# Shaping a minibinder for Agaribacter gluconokinase

The target is gluconokinase from Agaribacter, or possibly one domain of it: MSDLTSKQTRLIVIMGVSGTGKSTLAENIAQRCQAVFVDADDFHSTQAKQMMSDGIPLTDDIRDQWILRLNAHIHTLLKNQQQCVVAYSGLISRQRKAVAACCDTSLSFLLDVSFDTLEKRLINRINAKQHFFNPALLQSQFDSFNPIGKDENITVLDGELSLDILVNQVLDSVNKA

The starting design is a minibinder of 77 residues: MSRRRRRRRRRREDEEYFELVRAFPEFISYLEAYERDPRKSREGSRALEEIARELERLIDEGRFDEMREVLRRYREM

In silico complex, binder last:
């Protein structure tokens, strides 16, 4: 009897605003699980990418367009029987539900990092000349964030912890699912 | 006007969006499977690619009502 167990998690979702390290965490987990890493930022339209580069906040409608593209890709991976780990910001409740619904065996995590910590991280990156990021986008993301509803099964992680600790917390949750 | 009327309109809009969330990925998966099938016809590929381009344009323009109409016509083909 071939045993791909029905309890195996097929979709892991790592959420957080810009600067939380969500992509780094998701990529590391994908490597550990031999899963496909999906960076949702790759699915923004050229217009949306330009808006973000210019410091212009995305609207909910533009985020809806983005989620449609992302979900089509996730669905294709899952139909090809691949595990995937998705990193995306996770600001809007209906969009979080749409992504989680791609798979019955999904687990979702939110990296919690304070605004003050993220602001300091972004300032340090600017001083090191590593990245263009407009601080107005950070505030906009916090203002746009829909609180986690009681009907949402999302594990909140302390995103100020080290990468190794966060990876182990996610993998422990996956092993207990 | 009441808060209840706005809530009903919002719920309807959410349900219409979730219809797209289900239907659009199914179309994309079908297109990808069709393109991998060695028995595919040139005419079939062109028809599906035209539909895909129209849907991508409608997504970029936020015209979700028209996306639903295109997907409905496709399913009836």
């Amino acid at each position: 009897m071939s045993d791909l167990t029905s309890k195996q998690t097929r979709l892991i979702v790592i959420m957080g605003v810009s600067g939380t390290g969500k992509s780094t965490l998701a990529e590391n987990i994908a490597q550990r699980c031999q899963a496909v890493f999906v960076d949702a930022d790759d699915f923004h339209s050229t217009q949306a990418k330009q808006m973000m580069s210019d410091g212009i906040p995305l609207t909910d409608d533009i985020r809806d367009q983005w989620i449609l593209r992302l979900n089509a890709h996730i669905h294709t991976l899952l139909k090809n029987q691949q595990q995937c780990v998705v990193a995306y910001s996770g600001l809007i409740s209906r969009q979080r539900k749409a992504v989680a619904a791609c798979c019955d065996t999904s687990l979702s995590f939110l990296l919690d990092v304070s605004f003050d910590t993220l602001e300091k991280r972004l300032i340090n990156r600017i001083n090191a000349k590593q990245h263009f990021f407009n601080p107005a986008l950070l505030q906009s993301q916090f203002d746009s964030f829909n609180p986690i509803g009681k009907d949402e099964n999302i594990t909140v992680l302390d995103g100020e912890l080290s990468l190794d600790i966060l990876v182990n917390q996610v993998l422990d949750s996956v092993n207990k699912a | 006007m009441s808060r209840r009327r706005r809530r009903r309109r919002r719920r309807r809009e959410d349900e219409e969006y979730f219809e797209l969330v289900r239907a659009f990925p199914e179309f994309i998966s079908y297109l990808e499977a069709y393109e991998r099938d060695p028995r595919k016809s040139r005419e079939g590929s062109r028809a599906l690619e035209e539909i895909a381009r129209e849907l991508e344009r409608l997504i970029d323009e936020g015209r979700f009502d028209e996306m639903r109409e295109v997907l409905r016509r496709y399913r009836e083909m």

All structures and binding effects here are computed predictions, which only experiments could confirm.

## The binding face of the first helix

The binder's Phe24 rests against the target's Leu68 and Ala72. Is Phe24Tyr favourable or unfavourable for binding?

It is predicted to be favourable, and the change is kept. Tyr24 stays against Ala72 but loses Leu68, and the binder's Glu32 loses a hydrogen bond to the target's Thr76. These contacts do not explain the gain.

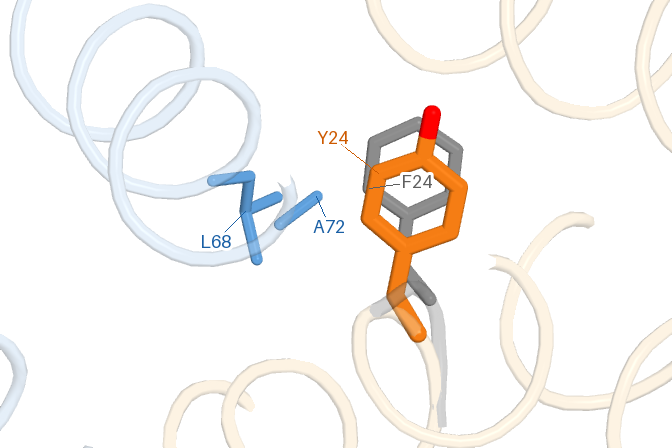
Phe24Tyr, with the old side chain in gray, the new one in orange, and the target's Leu68 and Ala72 in blue. Dashes in these pictures mark polar contacts in a single prediction; only those that persist from model to model count as bonds in the text.

If Tyr24Ser replaces that ring beside the target's Ala72, is the complex more or less stable?

The modelled complex is far less stable, so tyrosine stays. The mutant cannot be placed reliably on the target, leaving its contacts unknown. Since both phenylalanine and tyrosine support a defined pose, the bulk of a ring probably matters here.

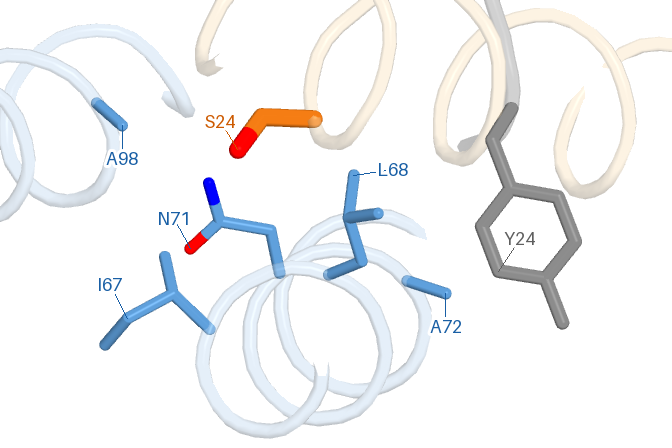
Tyr24Ser laid onto the earlier design's pose, with the target's Ile67, Leu68, Asn71, Ala72 and Ala98.

The binder's Asp14 forms a salt bridge with the target's Arg94. If we make Asp14Ala, do we lose affinity?

Yes, predicted affinity falls, and the change is dropped. Again the binder's placement is uncertain. Alanine may simply offer too little side chain to engage Arg94, whether by charge or by packing.

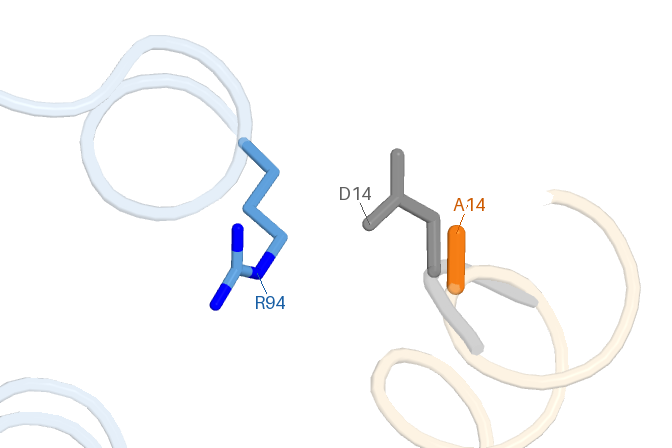
Asp14Ala beside the target's Arg94.

The binder's Pro25 lies against the target's Asn71, Ala72 and His75. Should the Pro25Ser mutant bind worse than the best design so far?

No, it is expected to bind far better, and it is carried forward. Ser25 touches Ala72 and His75 and hydrogen-bonds to the Ala72 backbone. The binder's Val21 trades the target's Ala98 for Leu68 and Asn71, while its Asp14 settles against the target's Arg94. The gain may come from both the new hydrogen bond and the removal of a proline, which tends to strain a helix.

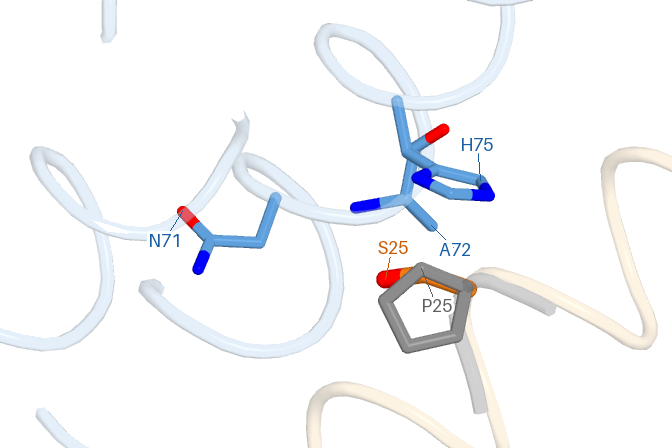
Pro25Ser with the target's Asn71, Ala72 and His75.

The binder's Phe18 covers the target's Arg94, Lys97 and Ala98, and its Ser29 hydrogen-bonds to the target's Thr76. With Phe18Asp and Ser29Gly together, is binding tightened or loosened?

It is greatly loosened in the prediction, and neither change is kept. The binder shifts, with Asp18 making a salt bridge to Arg94 and a backbone hydrogen bond to the target's Asp64, while Gly29 only grazes the target's Ala101 and Cys102. The binder's Ser25, Ile28 and Glu32 lose contacts with the target's Ala72 or Thr76. A new charge pair apparently cannot repay the lost packing and hydrogen bonds, though either change could be responsible.

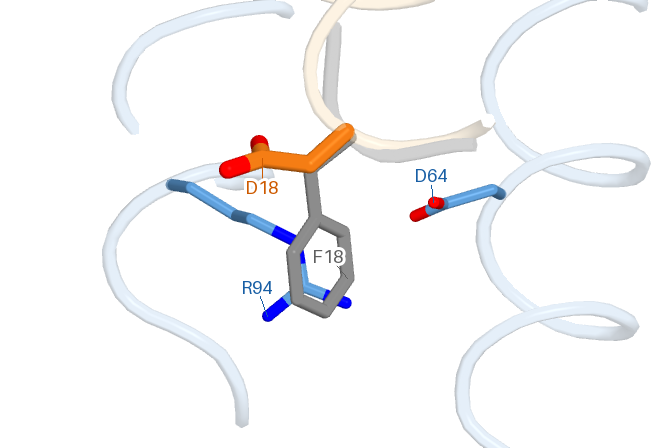
Phe18Asp with the target's Asp64 and Arg94, the old binder laid onto the new pose.

## The second and third helices

Ile59, in the binder's second helix, presses on the target's Gln65 and Leu68, and its backbone hydrogen-bonds to Gln65. Would you agree that Ile59Ala makes a better binder than the best design so far?

The prediction disagrees: it binds far worse, so isoleucine stays. Ala59 scarcely reaches either residue, which suggests that a methyl group leaves a gap where the larger hydrophobic side chain fits.

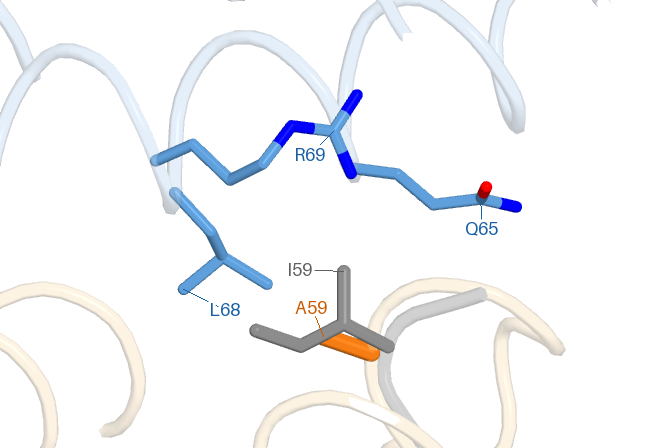
Ile59Ala with the target's Gln65, Leu68 and Arg69.

From the third helix, the binder's Met67 also touches the target's Leu68. Is Met67Phe favourable or unfavourable?

It is computed to be strongly unfavourable for binding and is set aside. Phe67 has no lasting contact with the target. The binder's Tyr17 picks up the target's Gln95 but loses its hydrogen bond to the backbone of the target's Asp64. A rigid ring probably cannot follow the path that flexible methionine takes to Leu68.

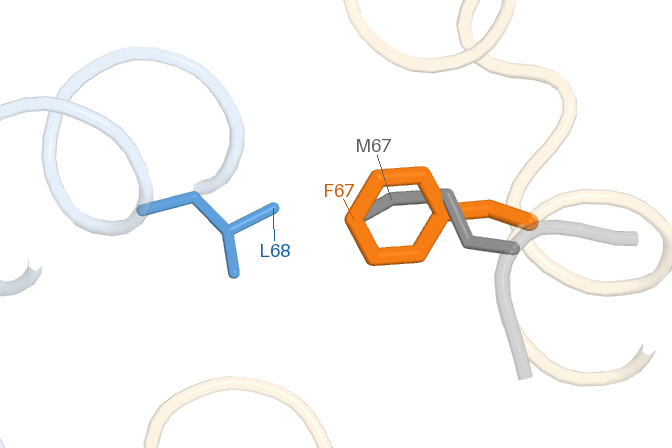
Met67Phe beside the target's Leu68.

## Around the target's His75 and Arg94

The binder's Ser25 touches the target's Ala72 and His75 and hydrogen-bonds to the Ala72 backbone. Would Ser25Leu make the complex more or less stable?

It is predicted to be less stable, so serine remains. Leu25 meets the target's Asn71 and His75, with a backbone hydrogen bond to the latter, but the bond to Ala72 is gone. The binder's Leu20, Val21 and Ile28 also lose packing. A small side chain seems to let the helices sit more snugly together.

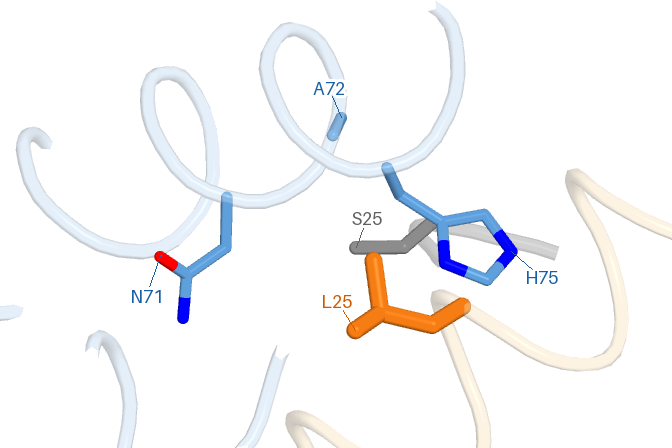
Ser25Leu with the target's Asn71, Ala72 and His75.

The binder's Ser29 hydrogen-bonds to the target's Thr76, while its Arg36 just brushes the target's Asn80. If we make Ser29Asn and Arg36Val, do we lose affinity?

Yes, computed affinity falls sharply, and the pair is dropped. Asn29 lies against the target's His75 and Lys79 without bonding to Thr76, and Val36 makes no consistent contact. The missing hydrogen bond is a plausible cause, but valine, a relatively poor helix former, may contribute.

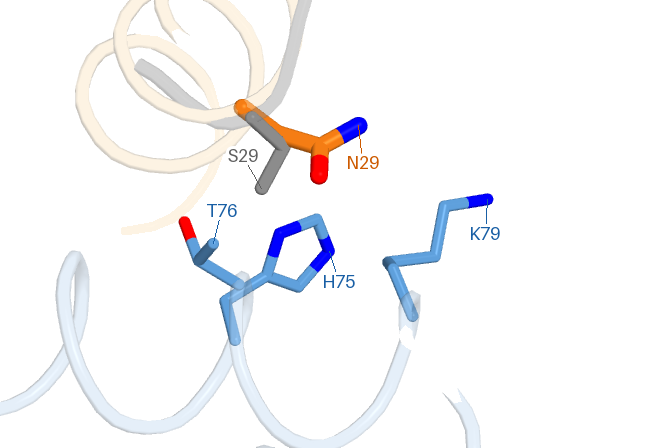
Ser29Asn with the target's His75, Thr76 and Lys79.

The binder's Asp14 leans on the target's Arg94, and its Ile59 holds the target's Gln65 and Leu68. Should a mutant with Asp14Ser and Ile59Ser bind worse than the best design so far?

Yes, it is expected to bind far worse and is discarded. Both serines hardly reach their partners. The binder's Phe18 leaves the target's Arg94 and Lys97 for Ala101, while its Tyr17 and Val21 gain the target's Gln95 and Ala98, respectively. Alanine at either position also lowers predicted binding, so both changes may contribute.

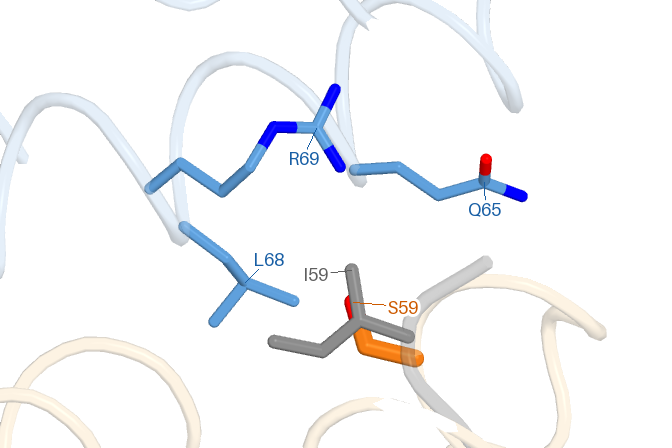
Ile59Ser with the target's Gln65, Leu68 and Arg69.

The binder's Phe18 sits on the target's Arg94, Lys97 and Ala98, and its Glu32 on the target's Thr76. With Phe18Ile and Glu32Asp, is binding tightened or loosened?

Modelled binding is tightened, and both changes join the best design so far. Ile18 retains Lys97 and Ala98, while Asp32 retains Thr76 and adds a hydrogen bond to the target's Asn80. The binder's Tyr17 and Val21 reach the target's Gln95 and Ala98, and its Ser29 bonds to the Thr76 backbone. The smaller side chains may let the helix seat better while preserving their chemistry, but neither can be credited alone.

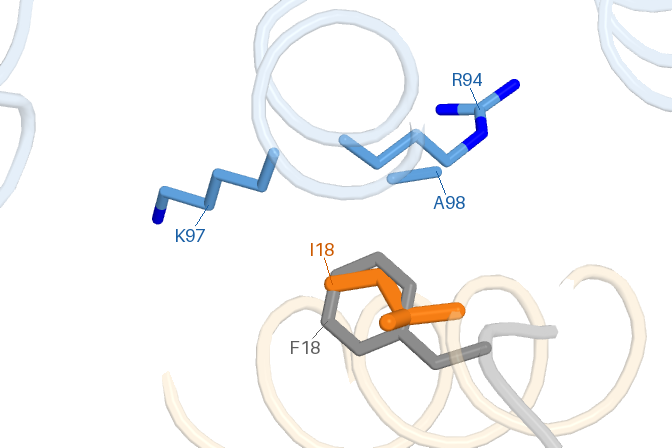
Phe18Ile with the target's Arg94, Lys97 and Ala98.

## The early first helix and the loop beyond it

Arg11, in the binder's first helix, has no regular partner on the target. Would you agree that Arg11Glu improves on the best design so far?

Predicted binding is about equal, so arginine stays. Glu11 finds no partner either, which probably explains why even reversing the charge matters little.

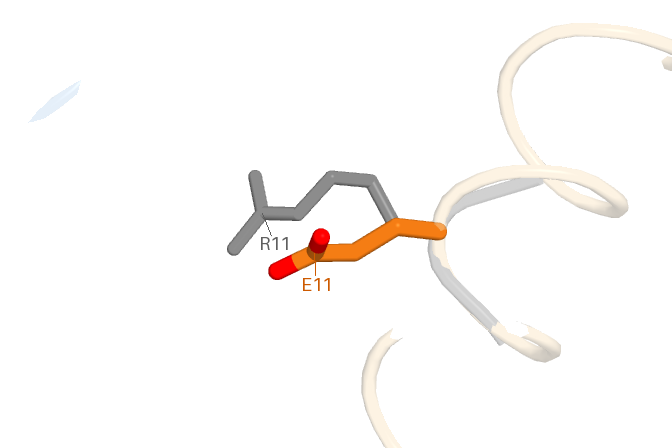
Arg11Glu, with no target residue near enough to draw.

The binder's Lys40 lies in a loop and makes no sustained contact with the target. Is Lys40Ala favourable or unfavourable for binding?

It looks neutral in the prediction and is not adopted. Ala40 also stays clear of the target, so the lysine side chain seems dispensable for the interface.

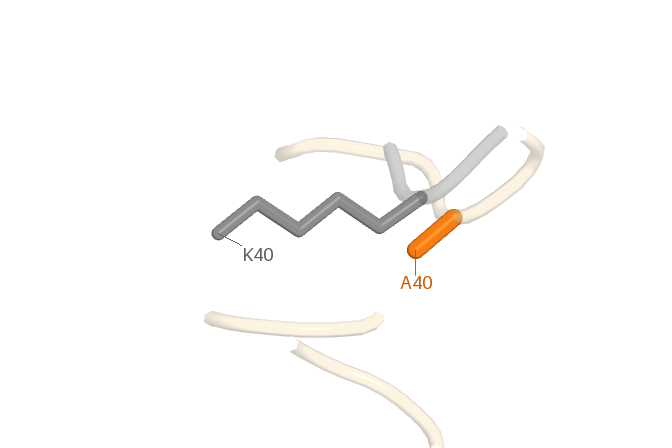
Lys40Ala, with no target residue close enough to show.

The binder's Asp14 lies against the target's Arg94 in a salt bridge, while its Glu26 only skims the target's His75. With Asp14Gln and Glu26Thr, would the complex be more or less stable?

It is computed to be about equally stable, and the best design so far stands. Gln14 touches the target's Arg94 and Lys97, the binder's Ile18 loses Lys97, and Thr26 still skims His75. Glutamine's packing may make up for the salt bridge, suggesting that contact with Arg94 matters more than a negative charge.

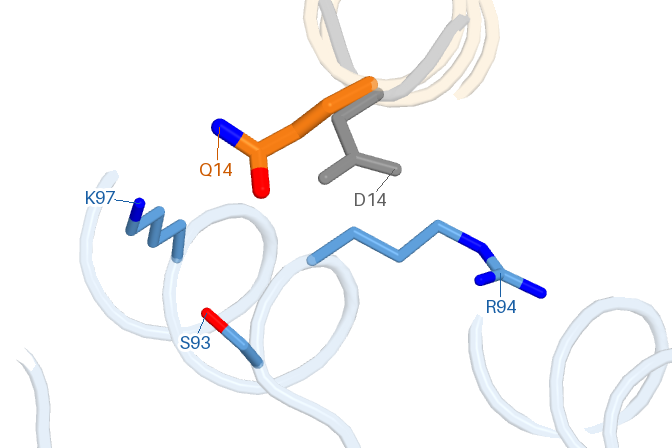
Asp14Gln with the target's Ser93, Arg94 and Lys97.

## Along the target helix from Asp64 to Asn80

The binder's Phe64 nestles against the target's Asp64, Gln65 and Leu68, while its Tyr30 has no stable contact. If we make Tyr30Pro and Phe64Ile, do we lose affinity?

Yes, predicted affinity drops steeply, and both are rejected. Ile64 keeps Asp64 and Leu68 but loses Gln65, and Pro30 stays off the target. The binder's Glu26 gains the target's His75, but its Asp14 salt bridge and some packing by its Leu20 and Asp32 disappear. Proline may distort the first helix, isoleucine may cover too little surface, or both.

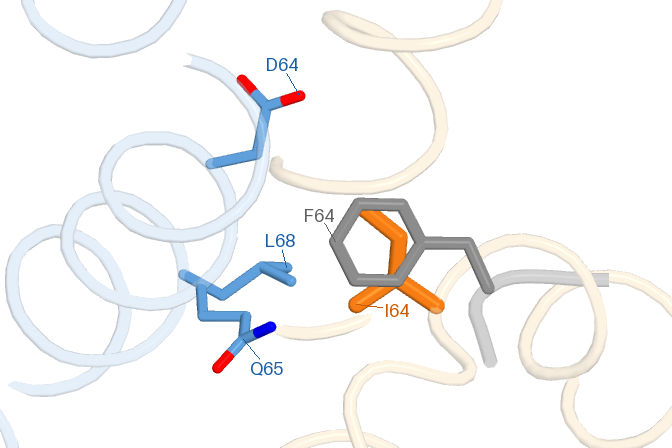
Phe64Ile with the target's Asp64, Gln65 and Leu68.

The binder's Ser29 now hydrogen-bonds to the target's His75 and Thr76, and its Ile59 rests on the target's Gln65 and Leu68. Should Ser29Tyr with Ile59Gln bind worse than the best design so far?

Yes, it is expected to bind worse and is not kept. Tyr29 lies across the target's His75, Thr76 and Lys79 without serine's hydrogen bonds. Gln59 touches Leu68 and bonds to the Gln65 backbone. Elsewhere, the binder loses the Asp14 salt bridge, the Ser25 backbone bond to His75 and the Asp32 packing against Thr76. Tyrosine's bulk may lift the first helix, though the two changes cannot be separated.

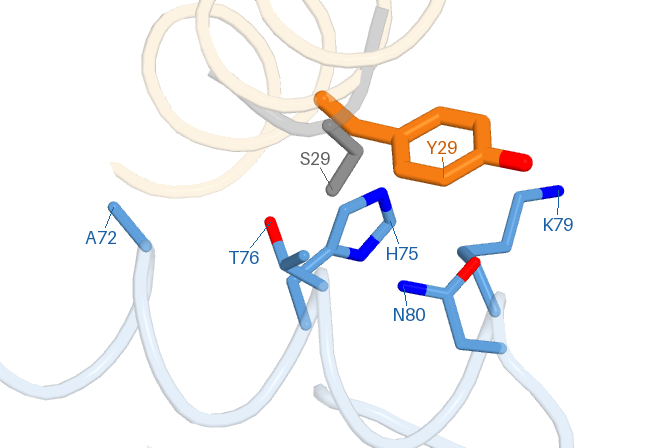
Ser29Tyr with the target's Ala72, His75, Thr76, Lys79 and Asn80.

## What this target wants from a binder

The best design overall carries Phe18Ile, Phe24Tyr, Pro25Ser and Glu32Asp, and is predicted to bind far better than the start, with a confidently modelled interface.

Its sequence is: MSRRRRRRRRRREDEEYIELVRAYSEFISYLDAYERDPRKSREGSRALEEIARELERLIDEGRFDEMREVLRRYREM

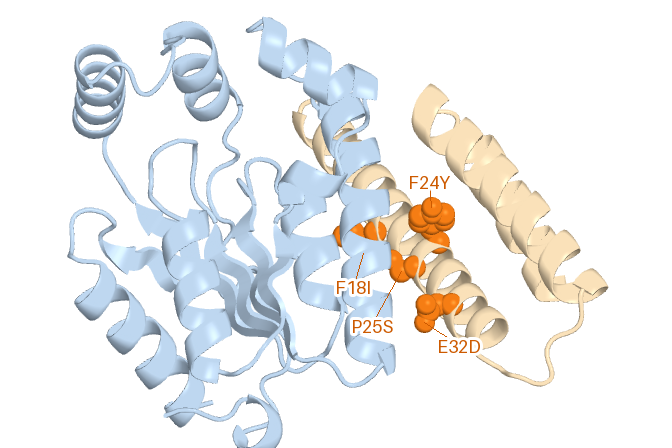
The whole final complex, with the target in pale blue, the binder in pale orange, and side chains that differ from the start as orange spheres.

The predictions favour a hydrophobic cluster around the target's Leu68, built from the binder's Tyr17, Leu20, Val21, Tyr24, Ile59, Phe64 and Met67. Single changes support an aromatic ring at 24, a sizeable hydrophobic side chain at 59 and flexible methionine at 67.

Along the target's Ala72, His75, Thr76 and Asn80, they favour short hydrogen-bonding side chains: the binder's Ser25, Ser29 and Asp32. Near the target's Arg94, Lys97 and Ala98, they favour a hydrophobic residue at binder position 18 and a side chain at 14 that reaches Arg94. The evidence for 18, 29, 32 and 64 comes only from paired changes. The binder's Glu56 and Asp60 form salt bridges with the target's Arg69, although no mutant tests them.

Binder positions 11 and 40 appear tolerant. The predictions argue against tiny side chains at 14, 24 or 59, phenylalanine at 67, proline within the first helix, and probably extra bulk at 25 or 29.